Designing a minibinder against a (2Fe-2S) ferredoxin domain-containing protein

Our target is a (2Fe-2S) ferredoxin domain-containing protein, and the sequence we use may be just one domain of it.

Here is the target: MKRVKADWSEVVLVCRKCSKKLDGGFGEDGDQKLAKALRQAIGAKGKGRKACAAVIEVDCLDVCPKGAVVAVRASAPKDWAVVPRGASMKSVTRSLGLSEV

The site takes in the target's N-terminal segment, parts of its strands and the neighboring loops, with a mix of hydrophobic and charged side chains. An 82-residue minibinder meets it with a helix, several strands and their connecting loops.

Here is the starting binder: SEEERLKERIADAVFRLVEENPDKKFLEAEVDGDIIIEQRRNRDVWFYEVEVKGYLFDAVAVKLGDDLIIFVRLVEKEGENQ

A model of the two together, with the target as the first chain:
């Protein structure tokens, strides 16, 4: 194991279990998982450590809402967002303090 | 700056804790005599609440294959208005 550096100014953790249960629900066609749609919205897709922020799927965060996905900022780990199916990336990025590209 | 030096100390401490305790889900430790760390682990992600020299930080360590990426962010600076 070795330590590496990243350009991330923020890390967003997305509940994997919620995402599986919803099986999509985001993006223009409603067929993307939250993490994928959010990466695209903030310009993180395909950039890995060079992105402005990371969106990472993690195991269940002990909150499993129906029809929604739980997301948490690492900088505010006690302030959880419940993101309902079909939420726009404008509303999600605003609530998470992120900038769309 | 002192904040940036503390962030680097914290990242080093977190790296050591991950290497030494890869399977620990929860850890509460004093490191280097003045860094207090509370850890919570979730698969390949470690969360830390860190107190050092009157500062409170959050840290996240993410394992991606063999790489460990550590993000440290200042939450507050205790006692500044004394």
């Amino acid at each position: 194991m070795k330590r590496v550096k990243a350009d991330w100014s923020e890390v967003v953790l997305v509940c994997r279990k919620c995402s599986k249960k919803l099986d999509g629900g985001f993006g223009e066609d409603g067929d993307q998982k939250l993490a994928k749609a959010l990466r695209q919205a903030i310009g993180a897709k395909g950039k890995g450590r060079k992105a402005c922020a990371a969106v990472i799927e993690v195991d269940c965060l002990d909150v499993c809402p129906k029809g929604a996905v739980v997301a948490v900022r690492a900088s505010a780990p006690k302030d959880w967002a419940v993101v309902p199916r079909g939420a726009s990336m404008k509303s999600v990025t605003r609530s998470l303090g992120l900038s769309e590209v | 700056s002192e904040e940036e030096r503390l962030k680097e100390r914290i990242a080093d401490a977190v790296f050591r804790l991950v290497e030494e305790n890869p399977d620990k889900k929860f850890l509460e430790a004093e490191v280097d005599g003045d860094i207090i760390i509370e850890q919570r682990r979730n698969r390949d992600v470690w969360f830390y609440e860190v107190e050092v020299k009157g500062y409170l930080f959050d840290a996240v360590a993410v394992k991606l294959g063999d790489d460990l990426i550590i993000f440290v962010r200042l939450v507050e600076k205790e006692g500044e208005n004394q």

All the structures and binding outcomes we discuss are computed predictions, and none has been measured. Each design adds substitutions to the best one so far, which we call the incumbent.

We begin with V18K and F71Y. Binder Val18, on the helix, rests on target Met1, and Phe71, on the fifth strand, lies against target Trp8 and Val11. The variant's predicted affinity comes out behind the incumbent's. It has no reliable placement, so we can only suspect that added polarity disturbs one hydrophobic contact or both.

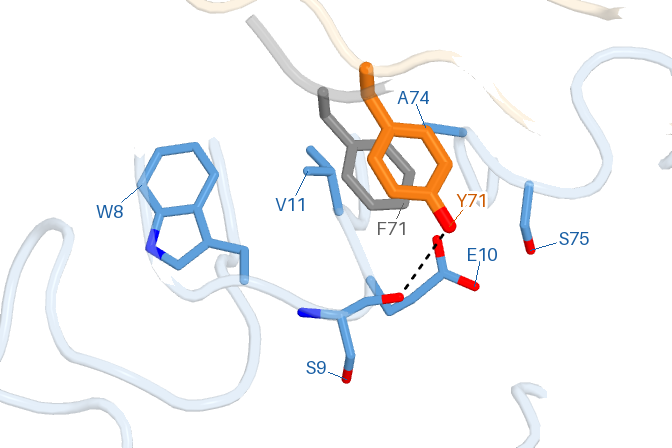
Binder substitution F71Y, old side chain gray and new one orange, with target residues including Trp8 and Val11 in blue. In every panel, a dashed line is a polar contact in that particular model; the description keeps to bonds found in a majority of the models.

Now take F15D and L68D. The binder's helical Phe15 covers target Met1, Lys2 and Arg3, while its Leu68, on the fifth strand, touches target Met1 and pairs backbones with Lys2 and Val4. Predicted affinity is reduced. The new pose is uncertain, but aspartate is plausibly a poor replacement for hydrophobic packing at either position.

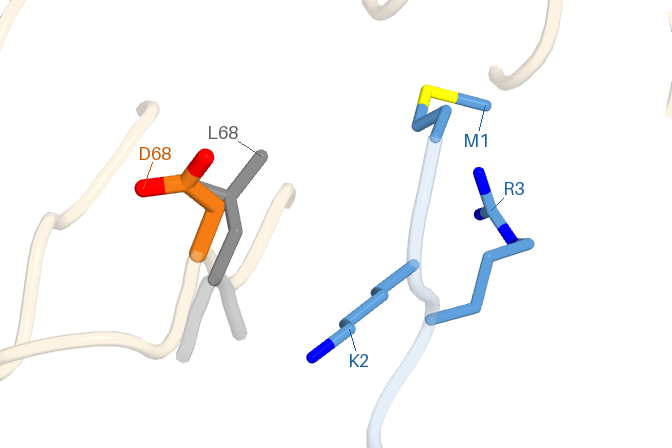
L68D beside target Met1, Lys2 and Arg3.

A11V enlarges a helix residue that only grazes target Arg3. With it, the binder is expected to rank alongside the incumbent. Valine's contacts are unresolved, and the position may be too peripheral to matter.

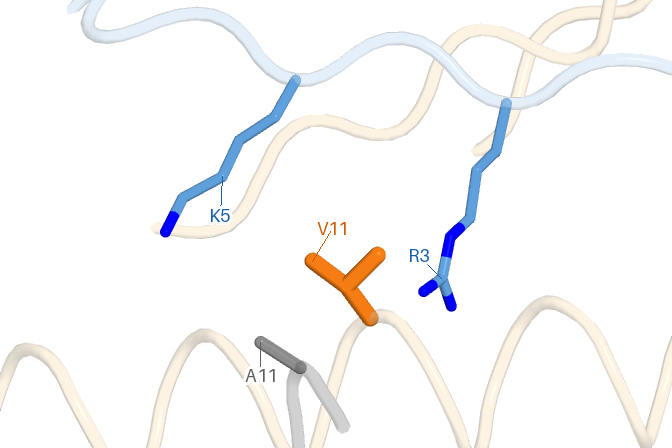
A11V with target Arg3 and Lys5.

Next come L64V and D66T. Binder Leu64, on the fourth strand, brushes target Trp8, and the loop residue Asp66 hydrogen-bonds to the target backbone at Met1 and Lys2. Computed affinity comes out even. Without a dependable pose, the contacts cannot tell us why.

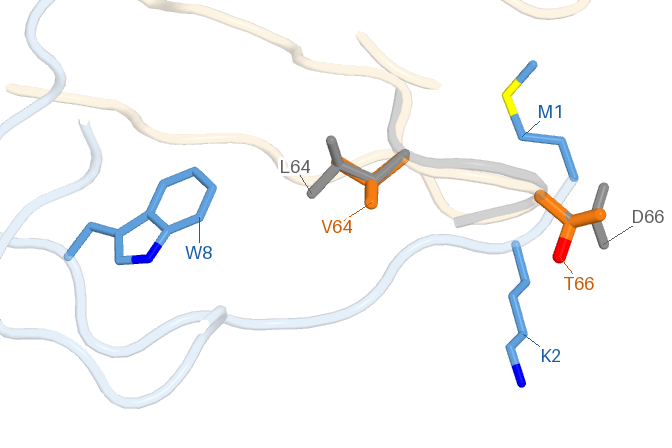
D66T and L64V laid onto the earlier design's pose, with target Met1, Lys2 and Trp8.

Consider E19R and V62P. Binder Glu19, on the helix, just reaches target Met1, and Val62, on the fourth strand, sits against target Ile56. Modelled affinity is essentially unchanged. Proline usually disrupts a strand, and the uncertain structure leaves this tolerance unexplained.

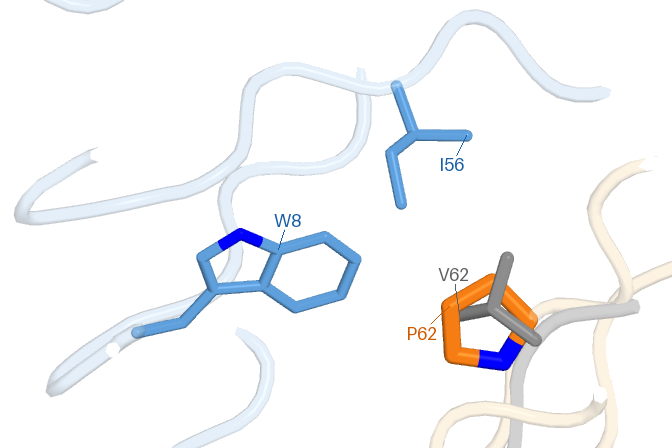
V62P laid onto the earlier design's pose, with target Trp8 and Ile56.

L64Q replaces the binder leucine that skims target Trp8. The design is predicted to bind about as well as the incumbent. Glutamine makes only glancing contact with target Ile56, which suggests that this position contributes little.

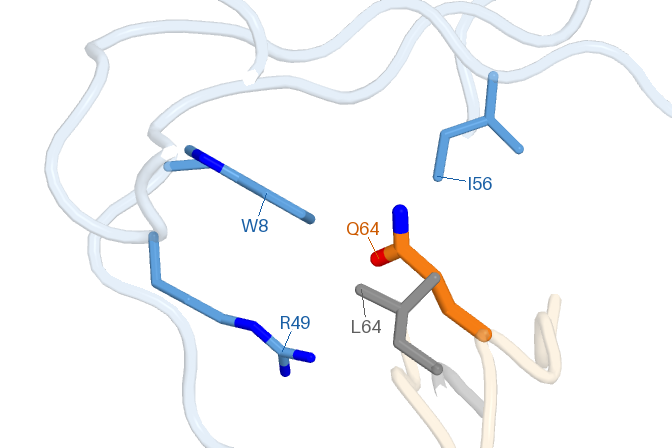
L64Q with target Trp8, Arg49 and Ile56.

Now we pair F15L with D67E. Binder Phe15 lies over the target's N-terminus, and Asp67, on the fifth strand, touches target Val4. Set against the incumbent, predicted affinity comes out level. No trustworthy pose emerges, though leucine may preserve hydrophobic character that aspartate at position 15 lacks.

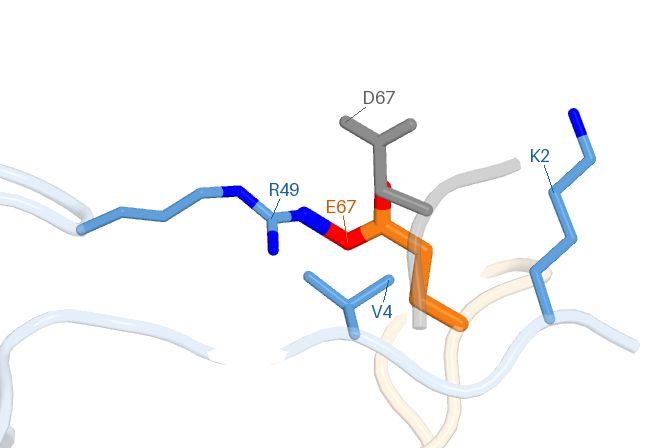
D67E with target Lys2, Val4 and Arg49.

L68V shortens the binder side chain on target Met1, at the residue whose backbone pairs with target Lys2 and Val4. Expected affinity stays about the same. The new contacts are uncertain, but valine is hydrophobic and suits strands, so it may fill the same role. The starting binder remains the incumbent.

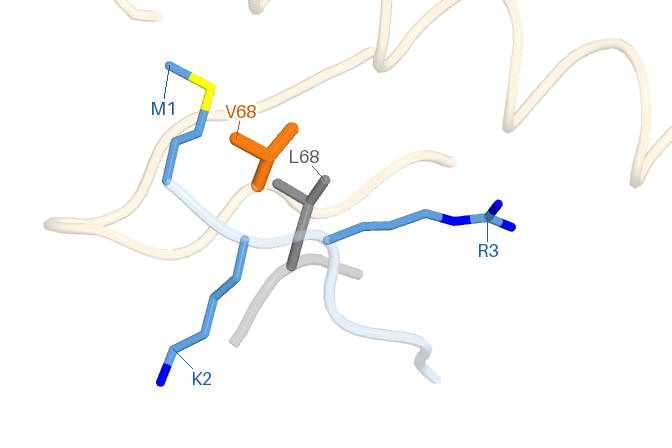
L68V beside target Met1, Lys2 and Arg3.

F71H and R73T both alter the fifth strand, where binder Phe71 meets target Trp8 and Val11, and Arg73 meets target Ser75. In predicted binding, this design ranks far above the incumbent, and we carry both substitutions forward. His71 now lies against target Glu10, Val11, Ala74 and Ser75, while Thr73 keeps the Ser75 contact. Elsewhere, binder Asp44 gains a hydrogen bond to the backbone of target Asp59, and binder Val60 reaches target Pro77. Smaller side chains may let the sheet settle closer, but we cannot credit either substitution alone.

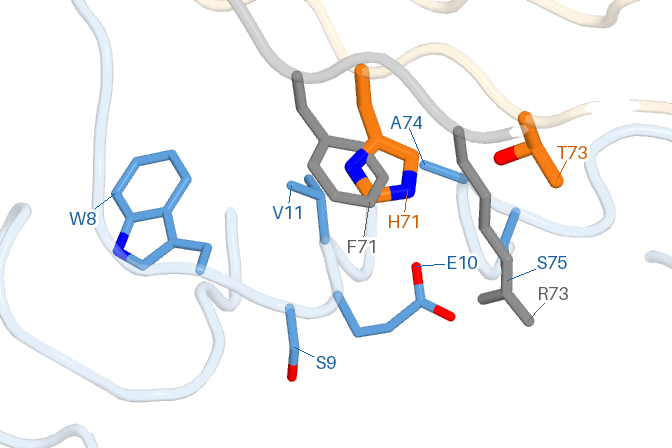
F71H and R73T with target Trp8, Glu10, Val11, Ala74 and Ser75.

On this background we try D67E alone. Binder Asp67 here touches target Val4 and forms a salt bridge with Lys2. The variant's computed affinity comes out ahead, making it the incumbent. Glutamate rests against both target residues, so its extra length may improve the fit while keeping the charge.

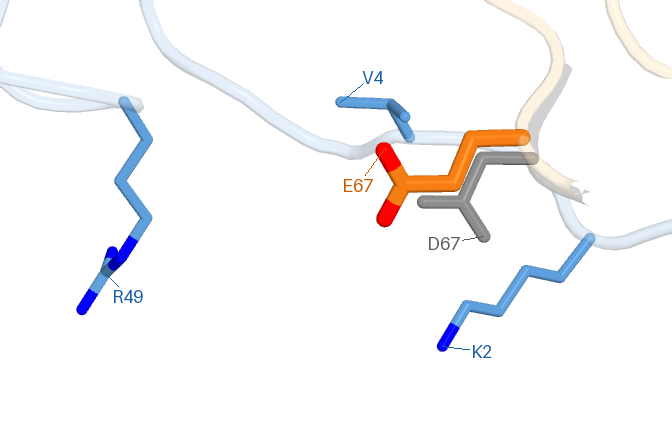
D67E shown with target Lys2, Val4 and Arg49.

N42I changes a second-strand asparagine that hydrogen-bonds to the backbone of target Cys60. Predicted affinity improves, and we keep the substitution. Isoleucine nestles against target Leu61, Asp62 and Trp80, and burying that largely hydrophobic patch probably outweighs the lost bond. Binder Arg43 also gains contact with target Cys60, and Val62 with target Val58, while His71 trades packing on target Ser75 for a hydrogen bond.

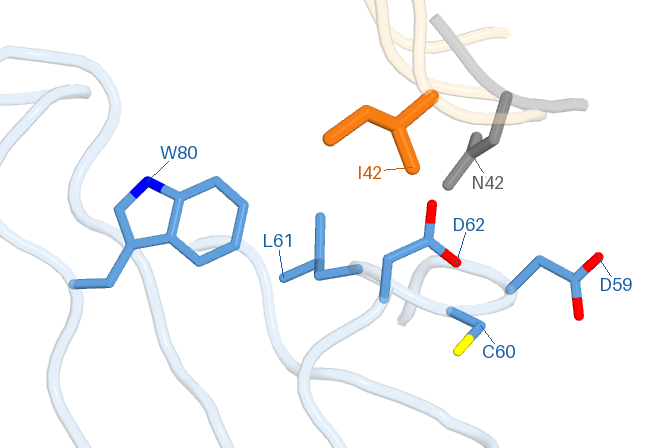
N42I with target Cys60, Leu61, Asp62 and Trp80.

Now consider E67G with H71R. In the incumbent, Glu67 touches target Val4 and forms a salt bridge with target Arg49, while His71 contacts target Glu10, Ala74 and Ser75. The design is expected to rank above the incumbent as a binder, so both substitutions stay. Gly67 hardly touches the target, but Arg71 hydrogen-bonds to the backbone of target Trp8 and lies along Val11 and Ala74. Binder Glu49 gains packing on target Lys78, while Val62 loses target Val58 and Asp66 loses its bond to target Met1. Arginine's reach may explain the gain, though no design separates it from the glycine.

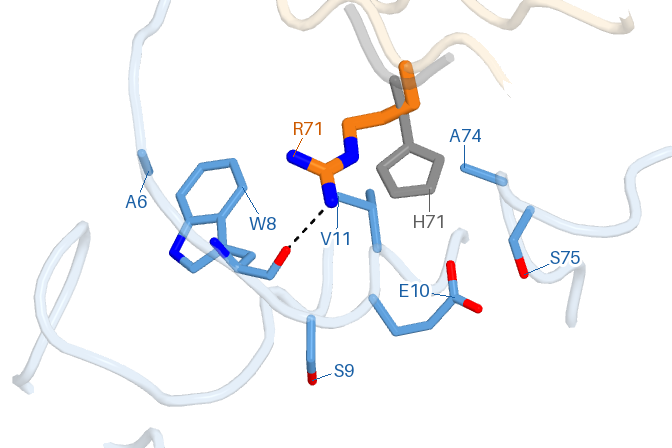
H71R with target Trp8, Glu10, Val11, Ala74 and Ser75.

D44T alters a binder loop residue that rests on target Val58 and Asp59 and hydrogen-bonds to the latter's backbone. Its predicted affinity comes out far behind the incumbent's. The variant cannot be placed reliably, but branched threonine perhaps fails to reproduce aspartate's bonding geometry.

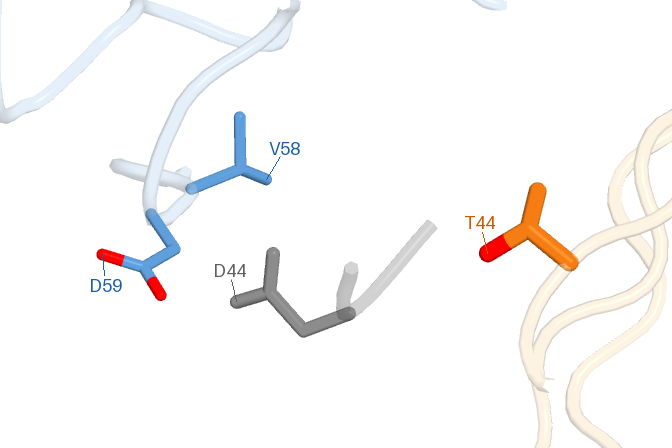
D44T laid onto the earlier design's pose, with target Val58 and Asp59.

Next door, R43L replaces an arginine that lies on target Asp59 and Cys60 and forms a salt bridge with Asp62. Modelled affinity is sharply reduced. Leucine keeps that packing but loses the bridge. Binder Ile42 also loses target Trp80, and Asp44 loses its packing on target Val58 and Asp59, suggesting that the charge pair anchors the whole loop.

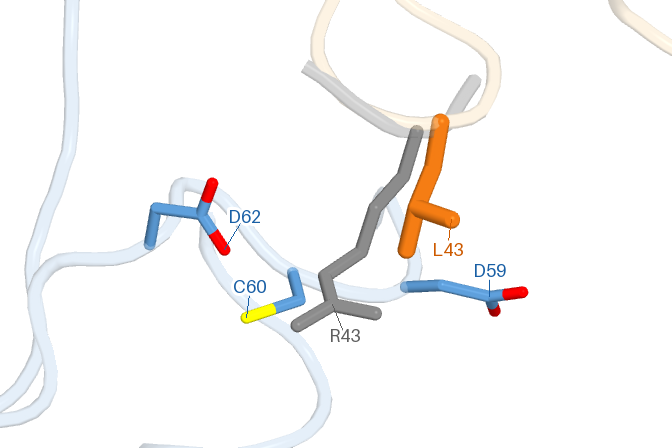
R43L with target Asp59, Cys60 and Asp62.

Take D44F and V45F together. Binder Asp44 holds target Val58 and Asp59, and Val45, on the third strand, contacts target Leu13 and Val58. This design is predicted to bind far more weakly than the incumbent. Its pose is unresolved, so crowding by the rings and loss of aspartate's hydrogen bond are only possibilities.

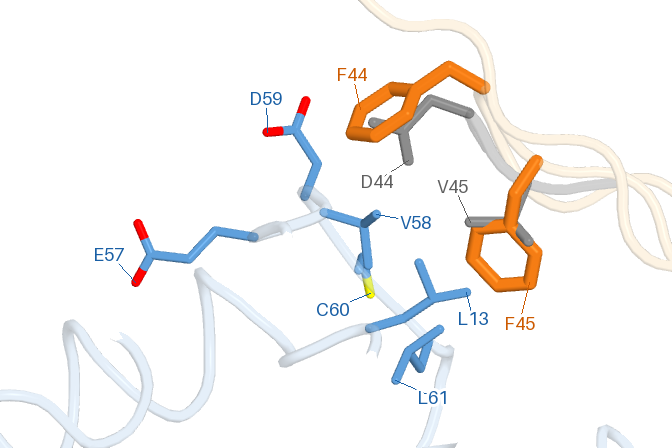
D44F and V45F with target residues including Leu13, Val58 and Asp59.

I69M changes a fifth-strand isoleucine seated among target Val4, Trp8 and Ile56. Computed affinity comes out behind the incumbent's. Methionine contacts target Val11 instead, while binder Val62 picks up target Val58 and Leu64 picks up target Val4. Compact, branched isoleucine probably fills the original hollow better.

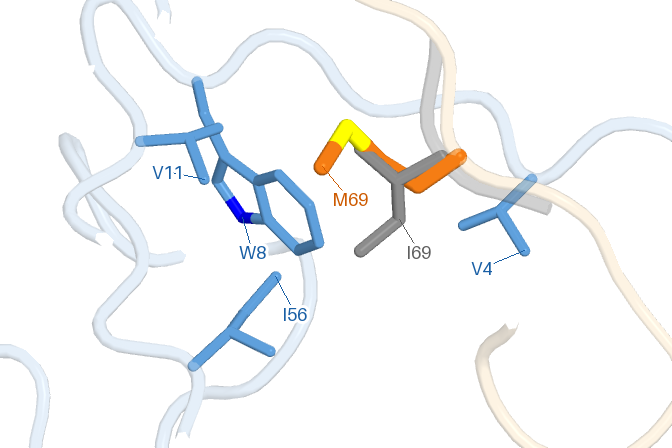
I69M with target Val4, Trp8, Val11 and Ile56.

The best design overall carries N42I, D67G, F71R and R73T relative to the start. It is predicted to bind far better than the starting binder, with a confidently modelled interface.

Here is its sequence: SEEERLKERIADAVFRLVEENPDKKFLEAEVDGDIIIEQRRIRDVWFYEVEVKGYLFDAVAVKLGDGLIIRVTLVEKEGENQ

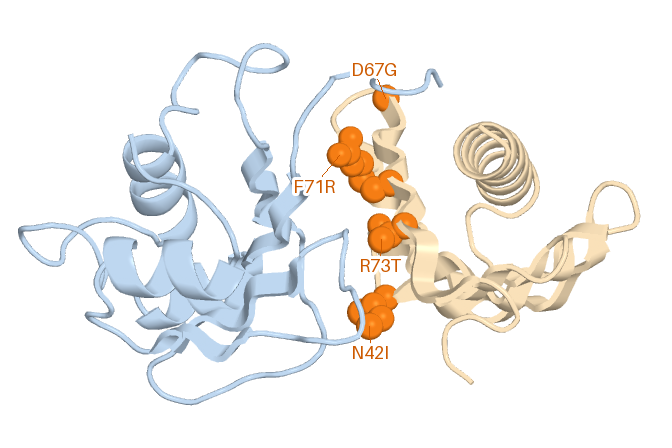
The whole final complex, target pale blue and binder pale orange, with side chains that differ from the start as orange spheres.

So what does this target want? Around target residues 58 to 62, the predictions favor a hydrophobic side chain, a positive charge and a short hydrogen-bond acceptor in a row. Binder Ile42 covers target Leu61 and Trp80, Arg43 pairs with target Asp62, and Asp44 engages the target backbone at Asp59.

On the binder's fifth strand, they favor leucine or valine at 68, where the backbones pair, and branched Ile69 against target Val4, Trp8 and Ile56. They also favor Arg71, reaching the target backbone, and a small Thr73, although each arrives with a companion substitution. Binder Phe15 covers the target's N-terminus, Val45, Phe47 and Val60 add hydrophobic packing, and acidic side chains meet target Arg3 and Lys78.

The predictions argue against leucine at binder position 43, threonine at 44, paired phenylalanines at 44 and 45, and methionine at 69. More tentatively, since those changes come in pairs, they discourage putting charges in place of the hydrophobic residues around target Met1.